Residue replacements in a minibinder against a clostridial domain of unknown function

The target is a domain of unknown function (DUF) from Clostridia, annotated from an E. rectale gene description.

Target sequence: MKKEYEEMKDNLMDIIKEEQAKLGYRKETIRLYYPLGSLNHLLKIKCDISGMKEILSDFCREVSEFFGNIEISNNGERFCFKIPDKGAEYVHDHMSNNEFICGLVKLVADHSCTIEKVKEYFLKFSDDIHYEKISNGEFDYLLYFNKGKPDKYYYCFAIDEFHVIYHRFLKHDYEDFGF

Starting minibinder sequence: SEEEAKRELREAAEKALKEIRKGPPEADPEEAFELYLDFRELYQKKYQKKASEELKAFFRRLLKEVRRELVEVLGFYISASGGGYSLSDYLRPR

Backbone model:
Amino acid sequence: MKKEYEEMKDNLMDIIKEEQAKLGYRKETIRLYYPLGSLNHLLKIKCDISGMKEILSDFCREVSEFFGNIEISNNGERFCFKIPDKGAEYVHDHMSNNEFICGLVKLVADHSCTIEKVKEYFLKFSDDIHYEKISNGEFDYLLYFNKGKPDKYYYCFAIDEFHVIYHRFLKHDYEDFGF
Amino acid sequence: SEEEAKRELREAAEKALKEIRKGPPEADPEEAFELYLDFRELYQKKYQKKASEELKAFFRRLLKEVRRELVEVLGFYISASGGGYSLSDYLRPR
């Protein structure tokens, strides 16, 4: 399998595993959405919608033994991956739990969660974290691990009355949205 | 103009709200979710970088309203994940 396809596959598995940490394992169809720009970055190419449809068709054939028959559709530049229940099962059976994500999901689900508790939680995993108050209308804080361990994602947090919500980005995706 | 931005954002949010508020079984959950994504992407791509504090607050209020309606009317669980910039706002109807 092409190296770029391995990166795309790994990204799908990461997202599915994170979803399982949030919702529990369920043998059900999963819908994941990717903008064209994110797909071009993951696959290390620069193609338009038409070209991406062709590449994703080939990718889906190459990974079908893991995820089953992924159905691809798009609305403009937003692509939808409809992943059959075999994909959730594959991720559940072949990926170990991510200690950091499992703990983060538990932490933010607690109604007493604060951004200070989130920062303390990150510091349990590294003494070298980035912590920044941001103001873009959707998110209030950016955190990530400067040394890339336990991972390289950029974590954006929103504080809404009784909820701490997060969304994690690859660095490039964070930069492309003009945060 | 800021008034034009508010009008566009309101119109996008109302499209999503109209589908959501049909309620089960008439509402199409996937269409409702895609209209929600259209609303978020409009703000992110066109307005976020240059938004005034007033526009940010206006967007935040609409965002919270649409999210609340997805949960309360359609029974969605909203989960946001952007690994590799996937907007896997994975929603599962009740």

Every structure and every effect on binding described here is a computational prediction, not a measurement.

Step 1 changes binder phenylalanine 59 to tyrosine and arginine 92 to tyrosine, and the predicted effect is negative. In helix 3, Phe59 rests against target Gly137, whereas Tyr59 only grazes target Glu138. Loop position 92 gives up a marginal contact with target Arg26, and binder Tyr43 and Gln48 lose interactions with target Asn136. The added hydroxyl may fit poorly against this target loop, although neither replacement is tested alone. The starting design remains the current lead.

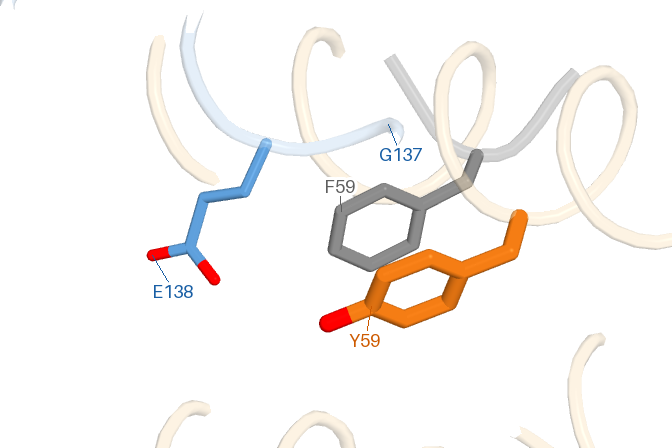
Phenylalanine 59 to tyrosine beside target Gly137 and Glu138, with the old side chain in gray, the new one in orange and target residues in blue. These views use one predicted model apiece and draw its polar contacts as dashes; the text counts only contacts that most of the models share.

Step 2 combines glutamine 44 to alanine with serine 88 to leucine and is predicted to be advantageous. In helix 2, Ala44 still touches target Phe177 but cannot form the glutamine's hydrogen bond to Glu138. In strand 2, Ser88 scarcely reaches target Glu19, while Leu88 lies against Glu19, Lys22 and Leu23. Covering the nonpolar parts of this target helix plausibly helps, though the credit cannot be divided. Both replacements enter the current lead.

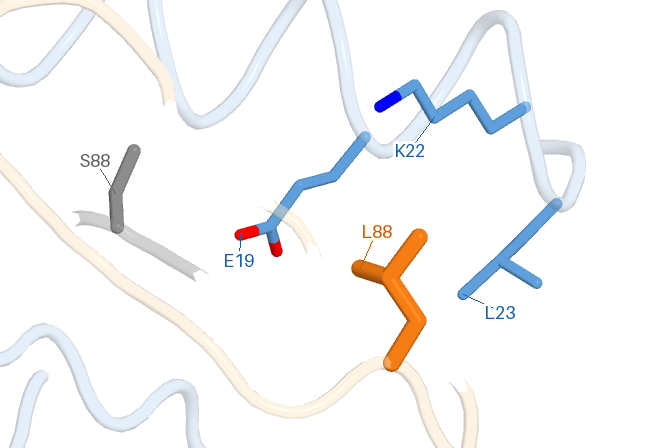
Serine 88 to leucine beside target Glu19, Lys22 and Leu23, with the old binder superimposed on the new pose.

In step 3, tyrosine 85 to aspartate is predicted to be damaging. This strand 2 position keeps its backbone hydrogen bond with target Tyr33 but loses the ring's packing against target Phe169 and Phe177. Binder Ser81 and Gly82 also lose hydrogen bonds to target Arg168. A short, charged side chain probably suits this aromatic surface poorly.

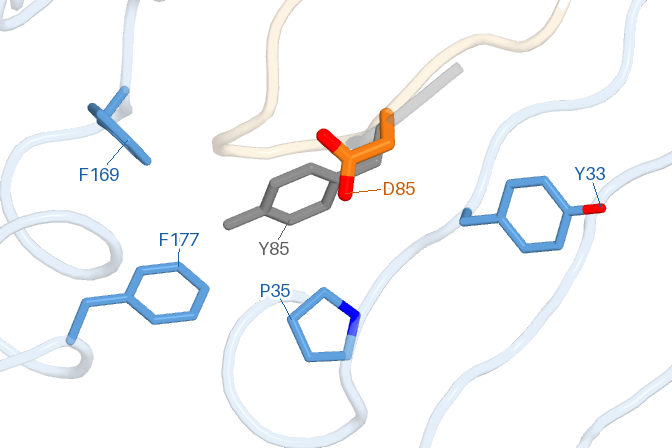
Tyrosine 85 to aspartate among target Tyr33, Pro35, Phe169 and Phe177.

Step 4, tyrosine 77 to phenylalanine with proline 93 to phenylalanine, has a negative predicted effect. In strand 1, Phe77 meets target Lys22, where the current lead's tyrosine has no stable contact. Loop position 93 has no persistent partner in either form, and binder Ala80 loses its backbone hydrogen bond with target Arg168. The contacts at the replaced positions do not explain the result.

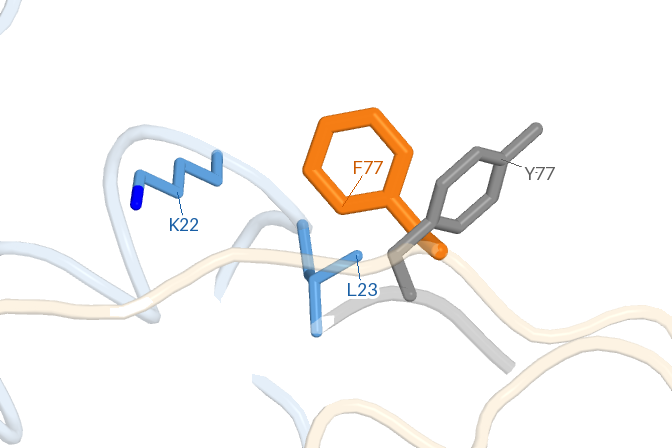
Tyrosine 77 to phenylalanine near target Lys22 and Leu23.

Step 5 converts arginine 60 to lysine, which is predicted to be damaging. From helix 3, Arg60 donates hydrogen bonds to the target backbone at Gly137, Glu138 and Ile159 and forms salt bridges with Asp140 and Asp160. Lys60 touches Gly137 but retains only the Asp140 bridge among these polar interactions. Positive charge alone appears insufficient, since a single amino group cannot span as many partners as arginine's broad guanidinium group.

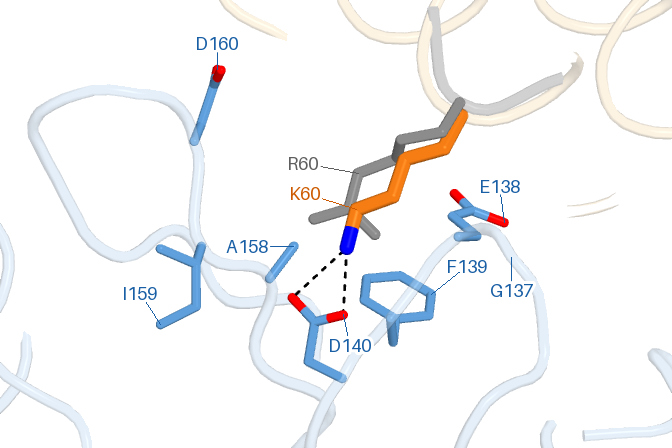
Arginine 60 to lysine, with target residues including Gly137, Glu138, Asp140, Ile159 and Asp160.

For step 6, glutamine 48 to lysine with isoleucine 78 to leucine, the predicted effect is strongly negative. In the current lead, loop residue Gln48 lies against target Asn136 and Phe179 and hydrogen-bonds to the backbone of Gly178, while Ile78 in strand 1 only brushes target His167. The variant cannot be placed reliably on the target, so its contacts offer no explanation.

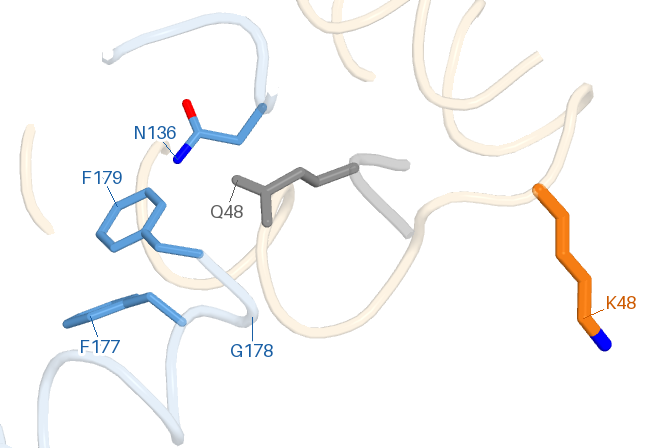
Glutamine 48 to lysine near target Asn136, Phe177, Gly178 and Phe179, with the variant superimposed on the earlier pose.

Step 7 pairs lysine 56 to glutamine with arginine 92 to glutamine and is predicted to be damaging. Lys56 in helix 3 runs along target Ser135, Asn136 and Gly137 and bonds to the Ser135 backbone. Gln56 still hydrogen-bonds to Ser135 but no longer packs against it, and binder Tyr43 loses its packing with Asn136. Gln92 removes a positive charge from beside target Arg26, but any relief may be outweighed by the looser fit along the target loop.

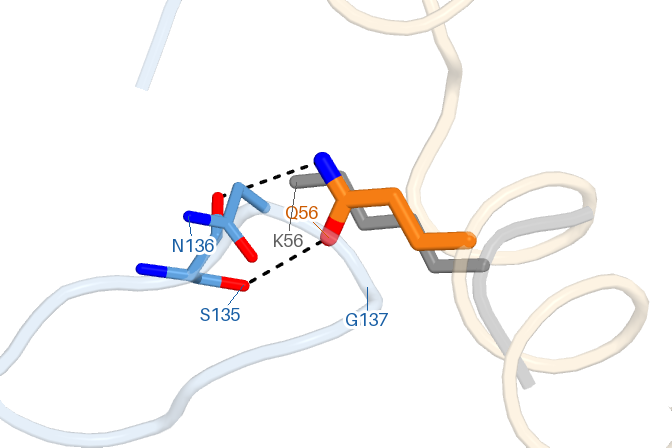
Lysine 56 to glutamine alongside target Ser135, Asn136 and Gly137.

In step 8, arginine 40 to histidine together with glutamine 48 to lysine is predicted to be severely damaging. In helix 2, His40 offers target Glu138 a hydrogen bond in place of a salt bridge. Lys48 touches target Gly178 but leaves Asn136 and Phe179. The binder shifts, and its Arg60 loses target Ile159 and Asp160. Lys48 is shared with step 6, which makes it suspect, although it is never tested alone.

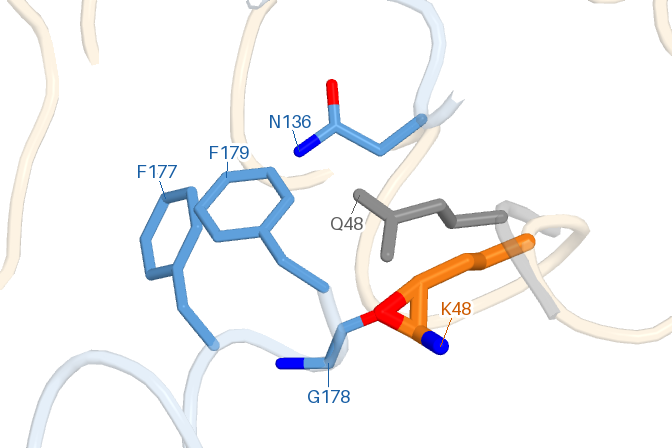
Glutamine 48 to lysine beside target Asn136, Phe177, Gly178 and Phe179.

Step 9, arginine 67 to phenylalanine, has a strongly negative predicted effect. Arg67 in helix 3 forms a salt bridge with target Glu138, whereas Phe67 makes only glancing contact with target Ile165. Binder Ser86 also loses its hydrogen bond to target Glu19. The glutamate at target position 138 seems to need this positive partner even with binder Arg40 present.

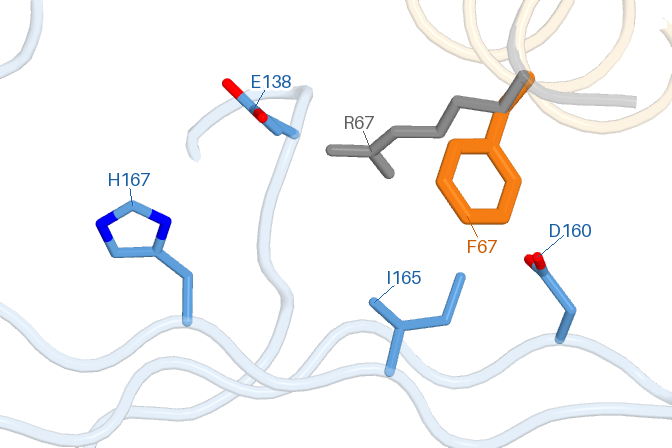
Arginine 67 to phenylalanine near target Glu138, Asp160, Ile165 and His167.

Step 10 changes tyrosine 36 to valine and arginine 94 to serine, and the pair is predicted to be tolerated. Tyr36 in helix 2 only skims target Glu138, as the terminal Arg94 does target Leu23 and Gly24. Neither new residue makes a lasting contact, so little is apparently lost or gained. The current lead stays unchanged.

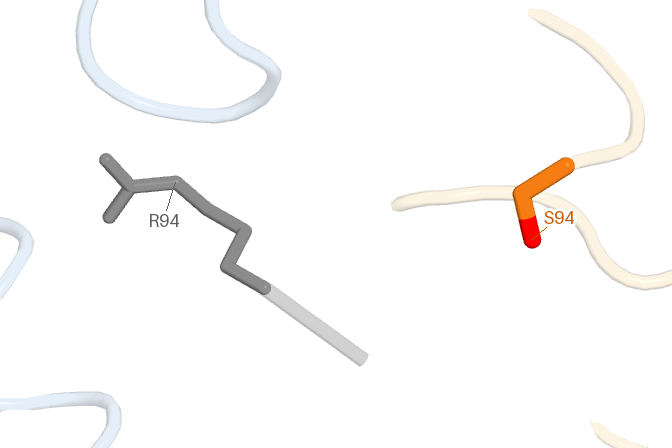
Arginine 94 to serine, with the old binder superimposed on the new pose and no target residue near enough to draw.

The predicted effect of step 11, alanine 80 to glutamine, is negative. Ala80 in strand 1 sits against target His167 and Phe169 and pairs its backbone with that of Arg168. Gln80 contacts and hydrogen-bonds to His167 but loses both Phe169 and the Arg168 pairing. The longer side chain probably prevents the close approach that strand pairing requires.

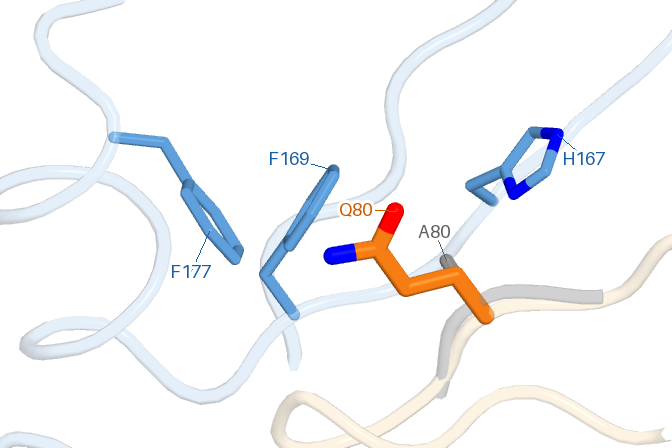
Alanine 80 to glutamine beside target His167, Phe169 and Phe177.

In step 12, alanine 44 to tyrosine is predicted to be neutral. Tyr44 keeps the contact with target Phe177, adds packing against Glu138 and Phe179, and hydrogen-bonds to Glu138. Meanwhile, binder Phe59 loses its packing with Glu138 and binder Arg60 its bond to target Gly137. Gains and losses may cancel, and the replacement is not carried forward.

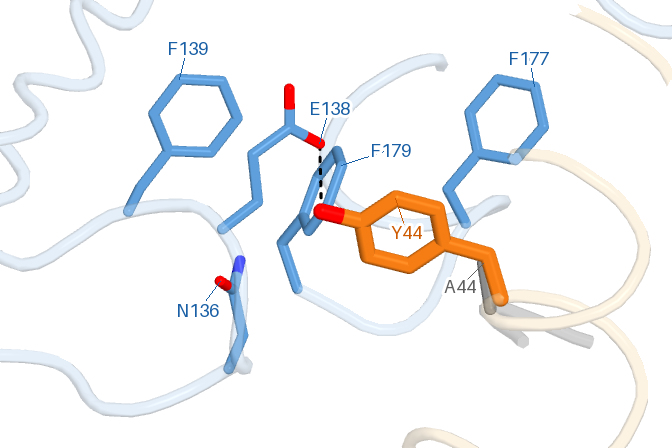
Alanine 44 to tyrosine, with target residues including Glu138, Phe177 and Phe179.

Step 13 introduces two loop replacements, glycine 83 to isoleucine and tyrosine 90 to arginine, and is predicted to be damaging. Ile83 gains packing against target Tyr34, Ser38, Leu42, Leu170 and Asp173, keeping the glycine's backbone bond to Asp173 but not that to Ser38. Arg90 places a positive charge near target Arg26, which Tyr90 only grazes. Charge repulsion, or strain in a turn deprived of glycine, could outweigh the added packing.

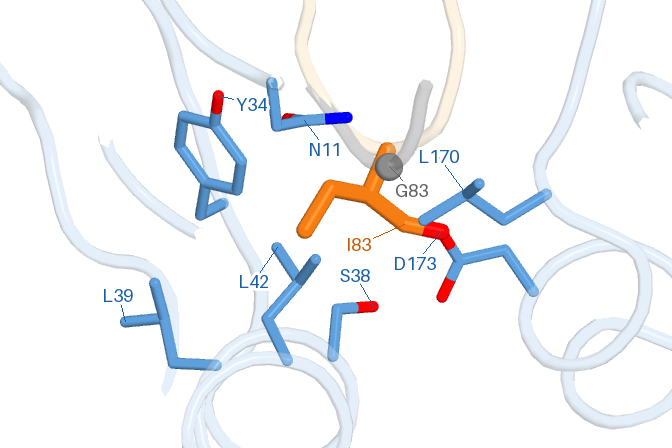
Glycine 83 to isoleucine, with target residues including Tyr34, Ser38, Leu42, Leu170 and Asp173.

Step 14 converts glycine 84 to alanine, and the predicted effect is positive. Gly84 in strand 2 lies loosely near target Ile15, Tyr33 and Tyr34, whereas Ala84 settles against Tyr34. Binder Glu41, Ala44 and Lys45 gain contact with target Phe179, although binder Arg60 loses its bond to target Gly137. The methyl group may fill a small gap and steady the strand. Ala84 joins the current lead.

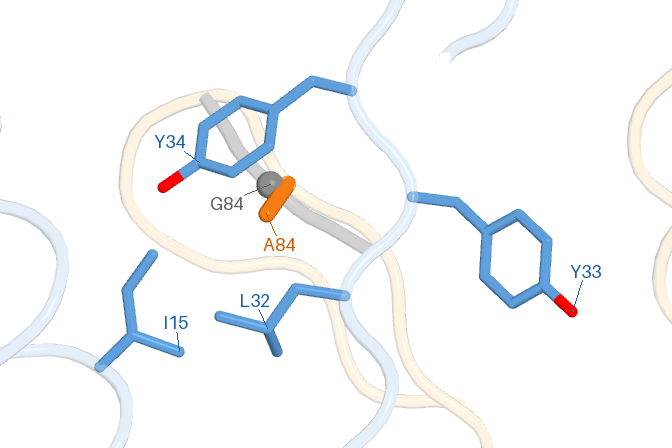
Glycine 84 to alanine among target Ile15, Leu32, Tyr33 and Tyr34.

In step 15, glutamate 34 to tyrosine is predicted to be damaging. Glu34 in helix 2 touches target Tyr33, hydrogen-bonds to Asn75 and forms a salt bridge with Arg78. The tyrosine contacts the same residues and makes a backbone hydrogen bond to Arg78, but the salt bridge and the Asn75 bond disappear. Binder Leu37 also loses its packing against target Tyr33. Complementary charge seems to matter more here than aromatic bulk.

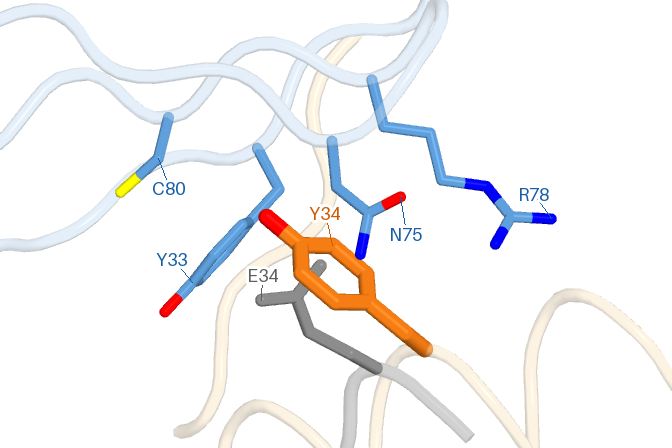
Glutamate 34 to tyrosine near target Tyr33, Asn75, Arg78 and Cys80.

The best design is that of step 14, carrying glutamine 44 to alanine, glycine 84 to alanine and serine 88 to leucine. Its interface is modelled with confidence and is predicted to be far better than that of the starting design.

Final sequence: SEEEAKRELREAAEKALKEIRKGPPEADPEEAFELYLDFRELYAKKYQKKASEELKAFFRRLLKEVRRELVEVLGFYISASGGAYSLLDYLRPR

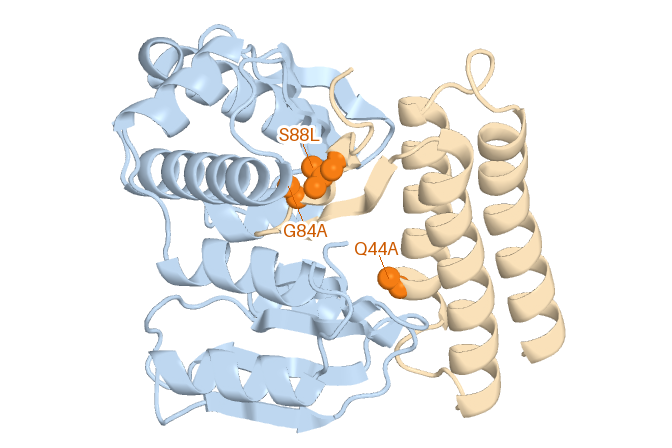
The whole final complex, with the target in pale blue, the binder in pale orange and side chains that differ from the start as orange spheres.

On the binder's helices, the predictions favor complementary charge: arginine at 67, and probably at 40, facing target Glu138; arginine at 60 reaching target Asp140 and the nearby backbone; and glutamate at 34 facing target Arg78. On the strands, they favor backbone pairing with target Arg168 and Tyr33, alanine at 80 and 84, and tyrosine over aspartate at 85. Paired replacements suggest, less firmly, using leucine at 88 against the target helix and keeping binder Gln48, Lys56, Phe59 and Gly83. Binder position 44 accepts either alanine or tyrosine, and positions 36 and 94 appear to contribute little. The predictions argue against trading salt bridges for aromatic rings, lengthening the side chain at 80 and, tentatively, placing lysine at 48 or adding positive charge beside target Arg26.